# Designing a minibinder for YtcD

The target is YtcD, a putative bacterial HTH-type transcriptional regulator.

Target sequence: MVRFAVSNENSHPSVTEIFEQCVGCKWTLHVLSQIRQGVKRPGQLERTADGLTTKVLNERLVKLVRFGITEKNSFPEVPPRVEYSLTPFGLRFVEILDQVSQLQEEFDREATPTN

Starting binder: NSPDERIVEVMIRRVEKIKNPIDALVILMRLFRMKRKLEEEEETEINKKIKKQIKKIIKTVKKLLKNGVDSKKLKKELIKQLKKLLKLLRKKSQ

All structures and effects on binding here are a model's predictions, presumably reasonable but never measured.

## Helix 1 and the target's C-terminal end

The binder's V10 rests against target F107, E110 and A111. Is the mutation V10K predicted to harm or help the complex? It harms it badly. The model cannot place this variant with confidence, so we can only infer that a long, charged side chain suits this site poorly.

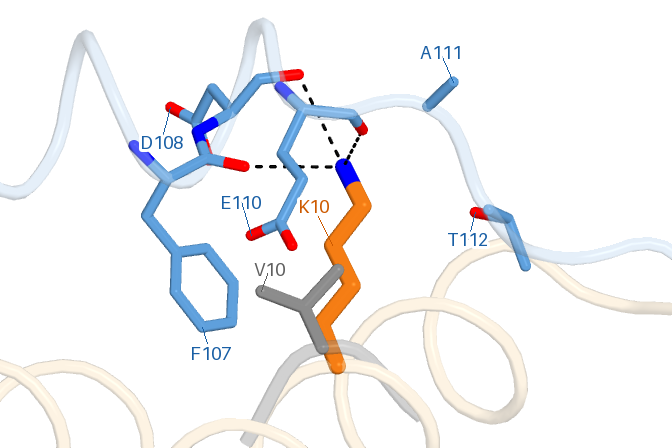
V10K near target F107, E110 and A111, with the old side chain gray, the new one orange and target residues blue. Only one of the repeated predictions is pictured each time, with dashes for its possible hydrogen bonds; some don't hold up in repeat predictions, and the text doesn't count them.

Binder P3 has no lasting contact with the target. Is P3F predicted to strengthen or weaken binding? To strengthen it, and this variant becomes the template, the best design so far. The ring grazes target D108 and A111, binder I7 gains contact with A111, and binder R36 hydrogen-bonds to the backbone of target V23. Extending the nonpolar edge of helix 1 may help seat the binder.

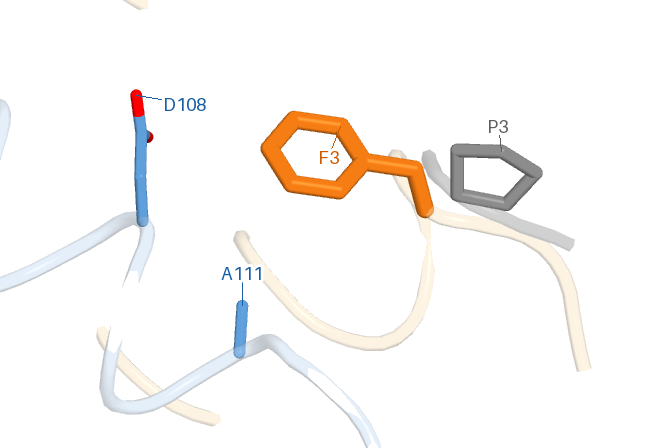
P3F beside target D108 and A111.

Binder R6 lies against target A111 and P113 and hydrogen-bonds to the A111 backbone. If we introduced R6Y, should we expect improvement? No, expect a steep decline. Tyrosine touches both residues, but the hydrogen bond disappears, as does the one from binder R36. A stiff ring may fit here less well than a flexible chain.

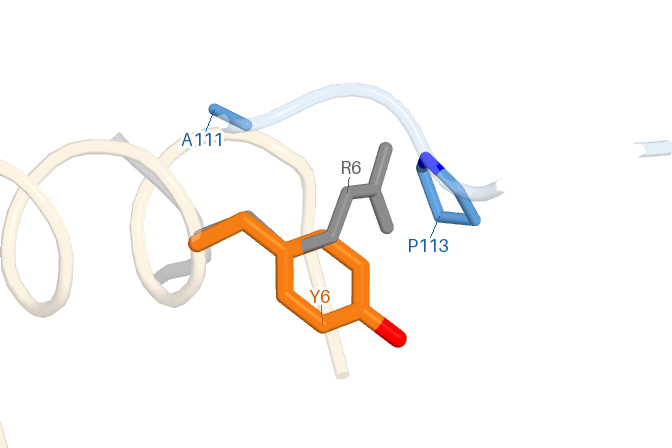
R6Y beside target A111 and P113.

## Helix 2 and the target's nonpolar face

Binder I22 sits against target I96, Q99 and V100, while binder R30 touches target Q104 and forms a salt bridge with D108. Good or bad for predicted binding: I22D+R30Q? Very bad. The aspartate only skims target Q99, V100 and L103, and the glutamine touches F107 and hydrogen-bonds to D108. Putting a charge on a nonpolar patch and giving up a salt bridge could both be costly, and this variant cannot separate them.

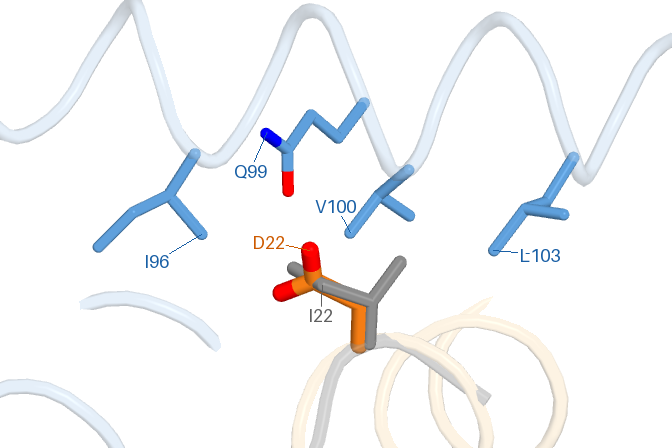
I22D among target I96, Q99, V100 and L103.

Binder D23 just reaches target L103, and binder M29 contacts target F19, V23, V100 and Q104. Would skipping D23E+M29S mean missing a better binder? Yes, it is predicted to bind better, and it becomes the template. The longer glutamate settles against L103, while serine keeps only F19. Better packing at 23 or less crowding at 29 might be responsible, but neither mutation can claim the gain alone.

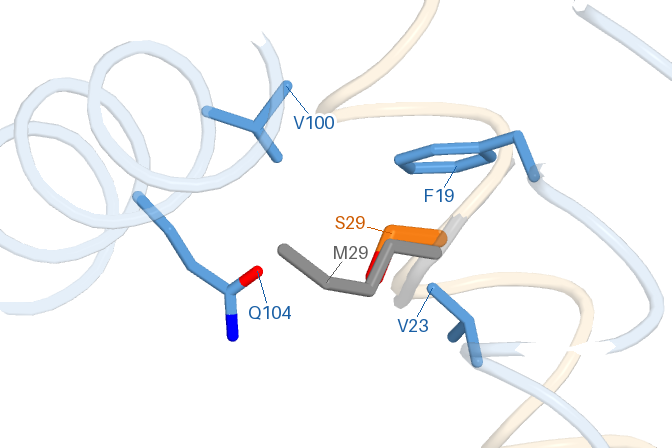
M29S with target F19, V23, V100 and Q104.

## Helix 1 beside target F107

Binder I7 leans on target F107 and A111. Which way does predicted binding move with I7L? Nowhere much. Leucine keeps both contacts, suggesting that the branching of this hydrophobic side chain matters little.

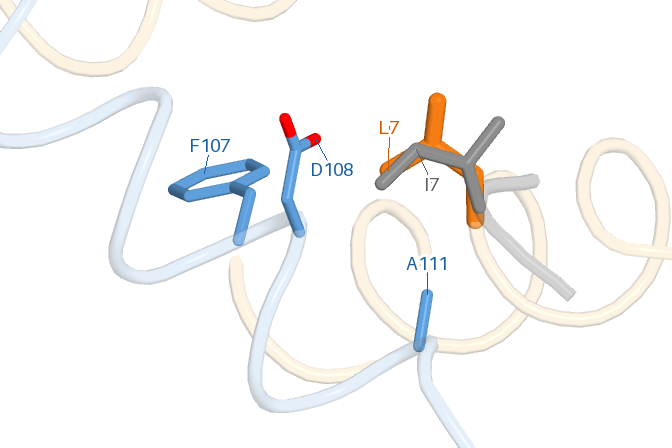
I7L near target F107, D108 and A111.

Binder V10 still meets target F107, E110 and A111, whereas K66 on binder helix 3 has no stable contact. Is V10K+K66R expected to be harmful or helpful? Very harmful. The lysine forms a salt bridge with E110 but loses A111, and binder R13 loses its own bridge to E110. The new arginine stays clear of the target. Since V10K also did badly alone, it is the likely cause, trading snug packing for a charge pair that R13 already supplied.

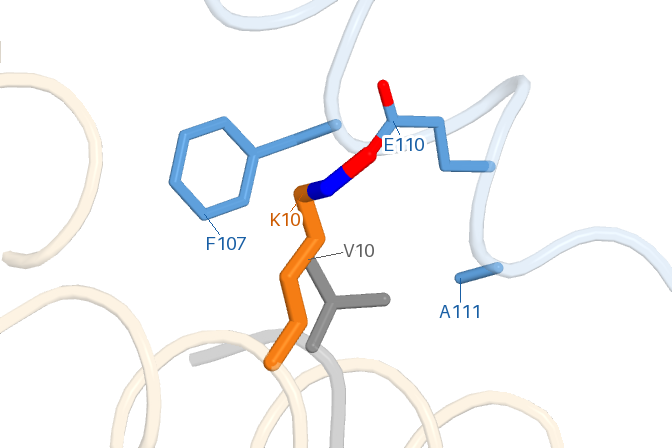
V10K with target F107, E110 and A111.

V10A puts a smaller side chain against those same three target residues. Is it predicted to strengthen or weaken binding? To weaken it greatly. Alanine holds no steady contact, and binder I7 loses target F107 too. Together with the lysine variants, this suggests that position 10 needs a nonpolar group large enough to fill its site.

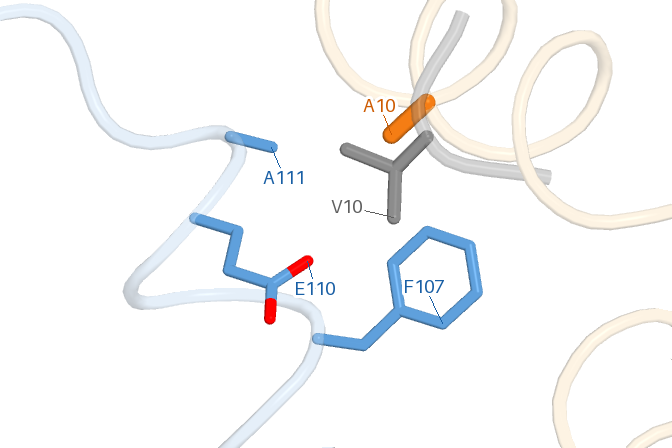
V10A with target F107, E110 and A111.

## Around the edges of the interface

Binder P21 makes no consistent contact with the target. Should we expect P21M to improve the binder? No, expect no meaningful change. Methionine merely brushes target I96, probably burying too little surface to matter.

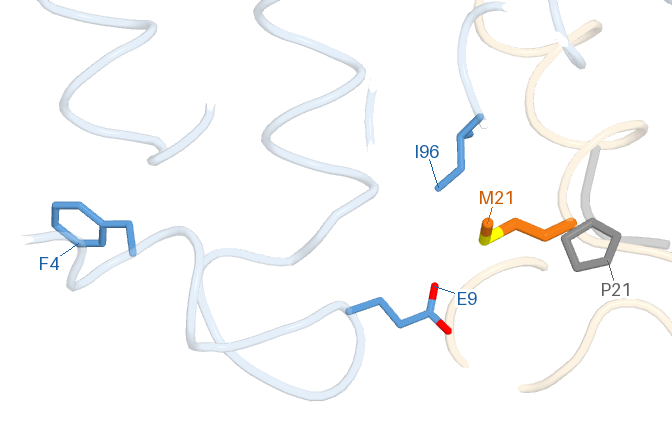
P21M near target F4, E9 and I96.

Binder R6 touches target A111 and hydrogen-bonds to its backbone, and binder E23 lies on target L103. Is R6F+E23L good or bad for predicted binding? Bad. Phenylalanine keeps the A111 contact without the hydrogen bond, while leucine reaches both L103 and F107. The decline echoes R6Y and casts suspicion on a ring at position 6, though E23L may contribute.

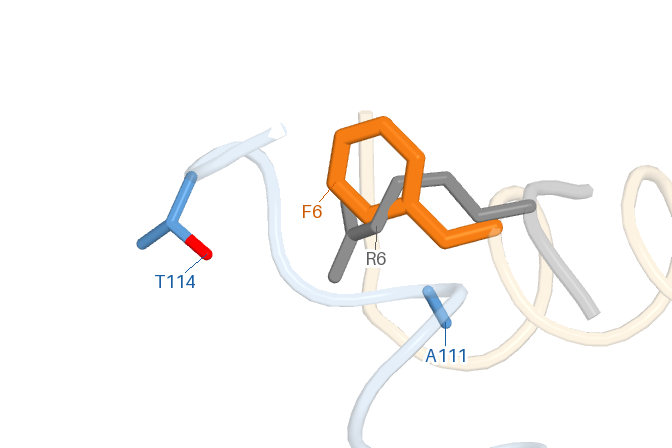
R6F near target A111 and T114.

R6M+R36L replaces that same R6 along with binder R36, which hydrogen-bonds to the backbone of target V23 and G24. Would we miss a better binder by passing over it? No, predicted binding is about the same. Methionine rests on target A111 and leucine on G24, and the arginines' hydrogen bonds are gone. Those bonds therefore seem dispensable, which makes shape the likelier problem with rings at position 6.

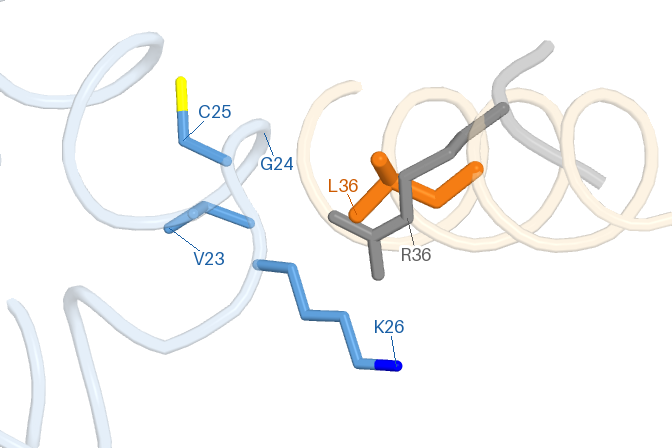
R36L beside target V23, G24, C25 and K26.

Binder I7 contacts target F107 and A111, and binder I22 contacts target Q99 and V100. Which direction does predicted binding take with I7F+I22T? Downward. Phenylalanine adds target D108, threonine adds L103 and a hydrogen bond to Q99, and binder R36 loses its bond to target V23. The contacts do not readily explain the decline. Both variants with a polar residue at 22 have lost ground, but each carries a second mutation.

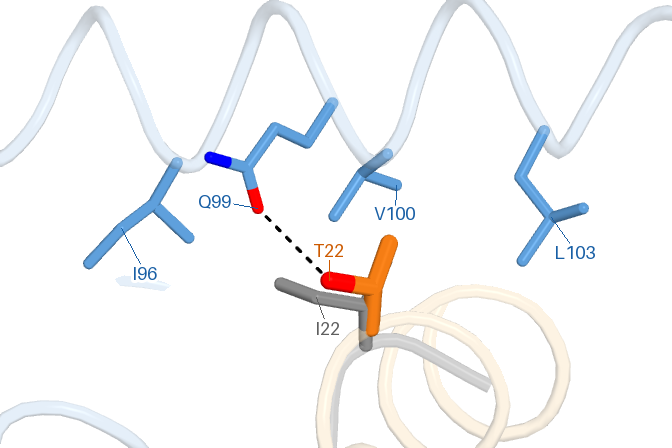
I22T among target I96, Q99, V100 and L103.

Binder S29 touches target F19. Does the model find S29G harmful or helpful? Neither; it is roughly neutral. Glycine has only faint contact with target F19 and V23, so the serine side chain apparently contributes little.

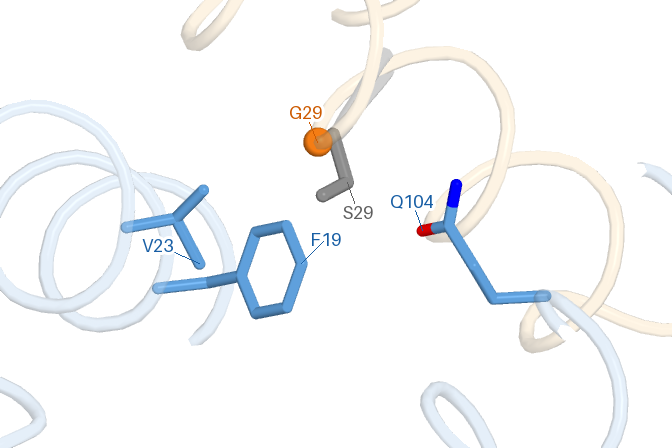
S29G near target F19, V23 and Q104.

I7L+R36I changes the binder's isoleucine on target F107 and A111 and its arginine bonded to the backbone of target V23 and G24. Is it predicted to strengthen or weaken binding? Neither. Leucine preserves its contacts and the new isoleucine lies against G24. Elsewhere, binder R30 meets target Q104 and binder L65 meets target T16, without evident benefit. Both mutated positions seem to accept these aliphatic replacements.

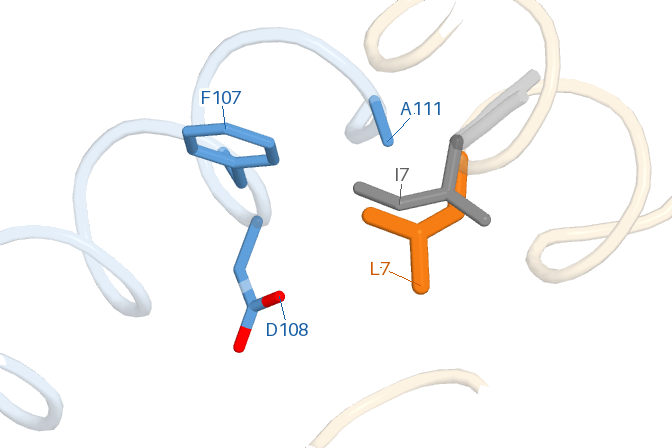
I7L near target F107, D108 and A111.

Binder R14 lies across target F107 and forms salt bridges with E106 and E110. If we introduced R14K, should we expect a better binder? No, expect much the same. Lysine retains F107 and the E110 bridge but gives up E106, suggesting that one acidic partner is enough.

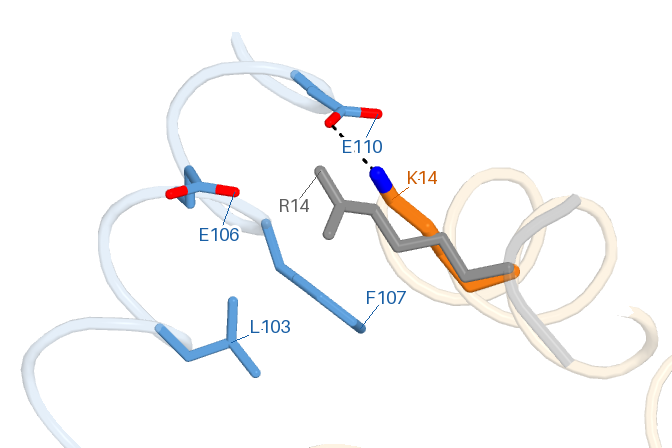
R14K with target L103, E106, F107 and E110.

Binder R36 still hydrogen-bonds to the backbone of target V23 and G24. Good or bad for predicted binding: R36F? Neither good nor bad. The ring spreads over target G24, C25 and K26, and binder E40 forms a salt bridge with K26. Target E20 gains contact with binder L28 and K62 but loses binder F32. New contacts may simply offset old ones along this tolerant loop.

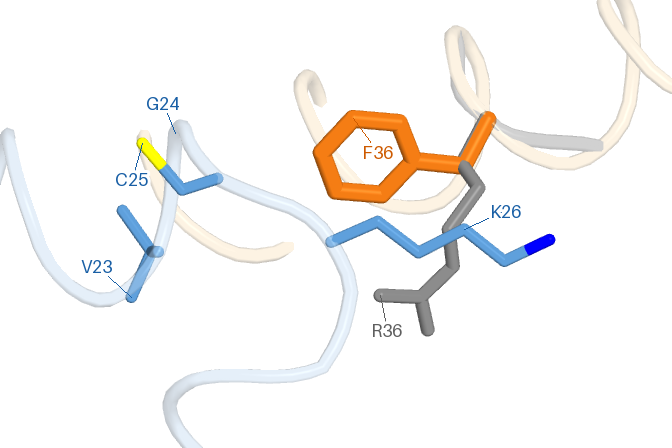
R36F beside target V23, G24, C25 and K26, with the old binder laid onto the new pose.

## The middle of helix 2

Binder F32 presses against target E20. Would leaving out F32L cost us a better binder? Yes, predicted binding improves, and this variant becomes the template. Leucine touches both E20 and V23 of the target, and binder K62 now packs against E20. The smaller side chain may let the two surfaces nest more closely.

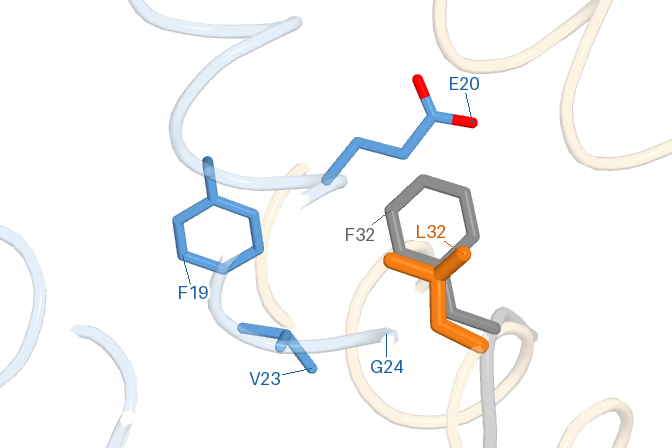
F32L with target F19, E20, V23 and G24.

Binder R33 has only glancing contact with target V23 and L29. Where does predicted binding go with R33K? It stays flat. Lysine rests on target V23 and keeps the positive charge, a conservative exchange at what appears to be a minor position.

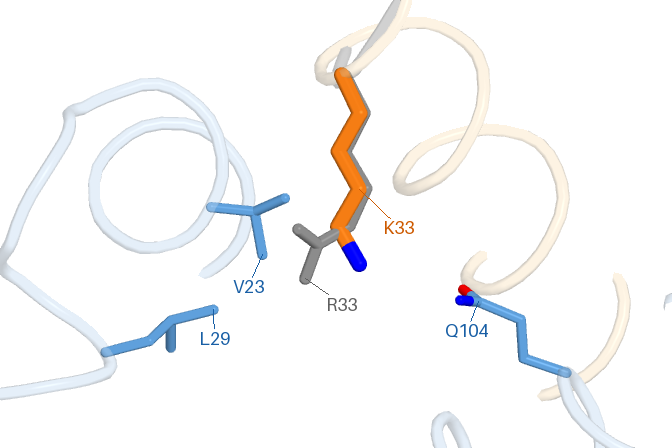
R33K near target V23, L29 and Q104.

Binder I27 scarcely reaches target F107. Is I27Y predicted to be harmful or helpful? Neither. Tyrosine packs against F107, as binder M11 now does too. With several binder residues already around that ring, more contact may add little.

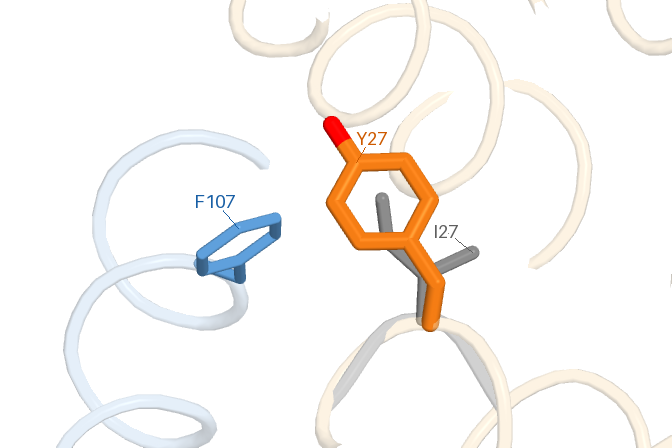
I27Y beside target F107.

## What YtcD wants from a binder

The best design carries P3F+D23E+M29S+F32L. It is predicted to bind far better than the start, with a confidently modelled interface.

Final binder: NSFDERIVEVMIRRVEKIKNPIEALVILSRLLRMKRKLEEEEETEINKKIKKQIKKIIKTVKKLLKNGVDSKKLKKELIKQLKKLLKLLRKKSQ

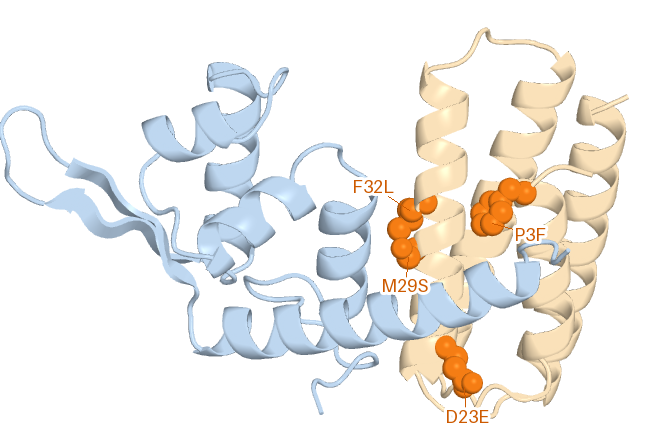
The final complex, with the target pale blue, the binder pale orange and side chains that differ from the start as orange spheres.

The predictions favor nonpolar packing by two binder helices. On helix 1, F3, I7 and V10 cover target F107 and A111. Valine at 10 is the clearest requirement, phenylalanine helps at 3, and leucine serves as well as isoleucine at 7. On helix 2, I22, L25, V26 and L28 cover the surface formed by target F19, V100, L103 and F107, although the last three binder positions were never varied. Leucine is favored over phenylalanine at binder position 32, and a small residue at 29 works alongside glutamate at 23.

Around this core, binder R13, R14, R30 and K62 pair with target E110, E106, D108 and E20. Lysine can stand in at 14, and position 36 accepts several hydrophobic side chains.

The predictions argue against lysine or alanine at binder position 10, aromatic rings at 6 and, less certainly, polar residues at 22. They favor a close fit over simply adding contacts, since extra reach from positions 21, 27 and 36 brings no expected gain.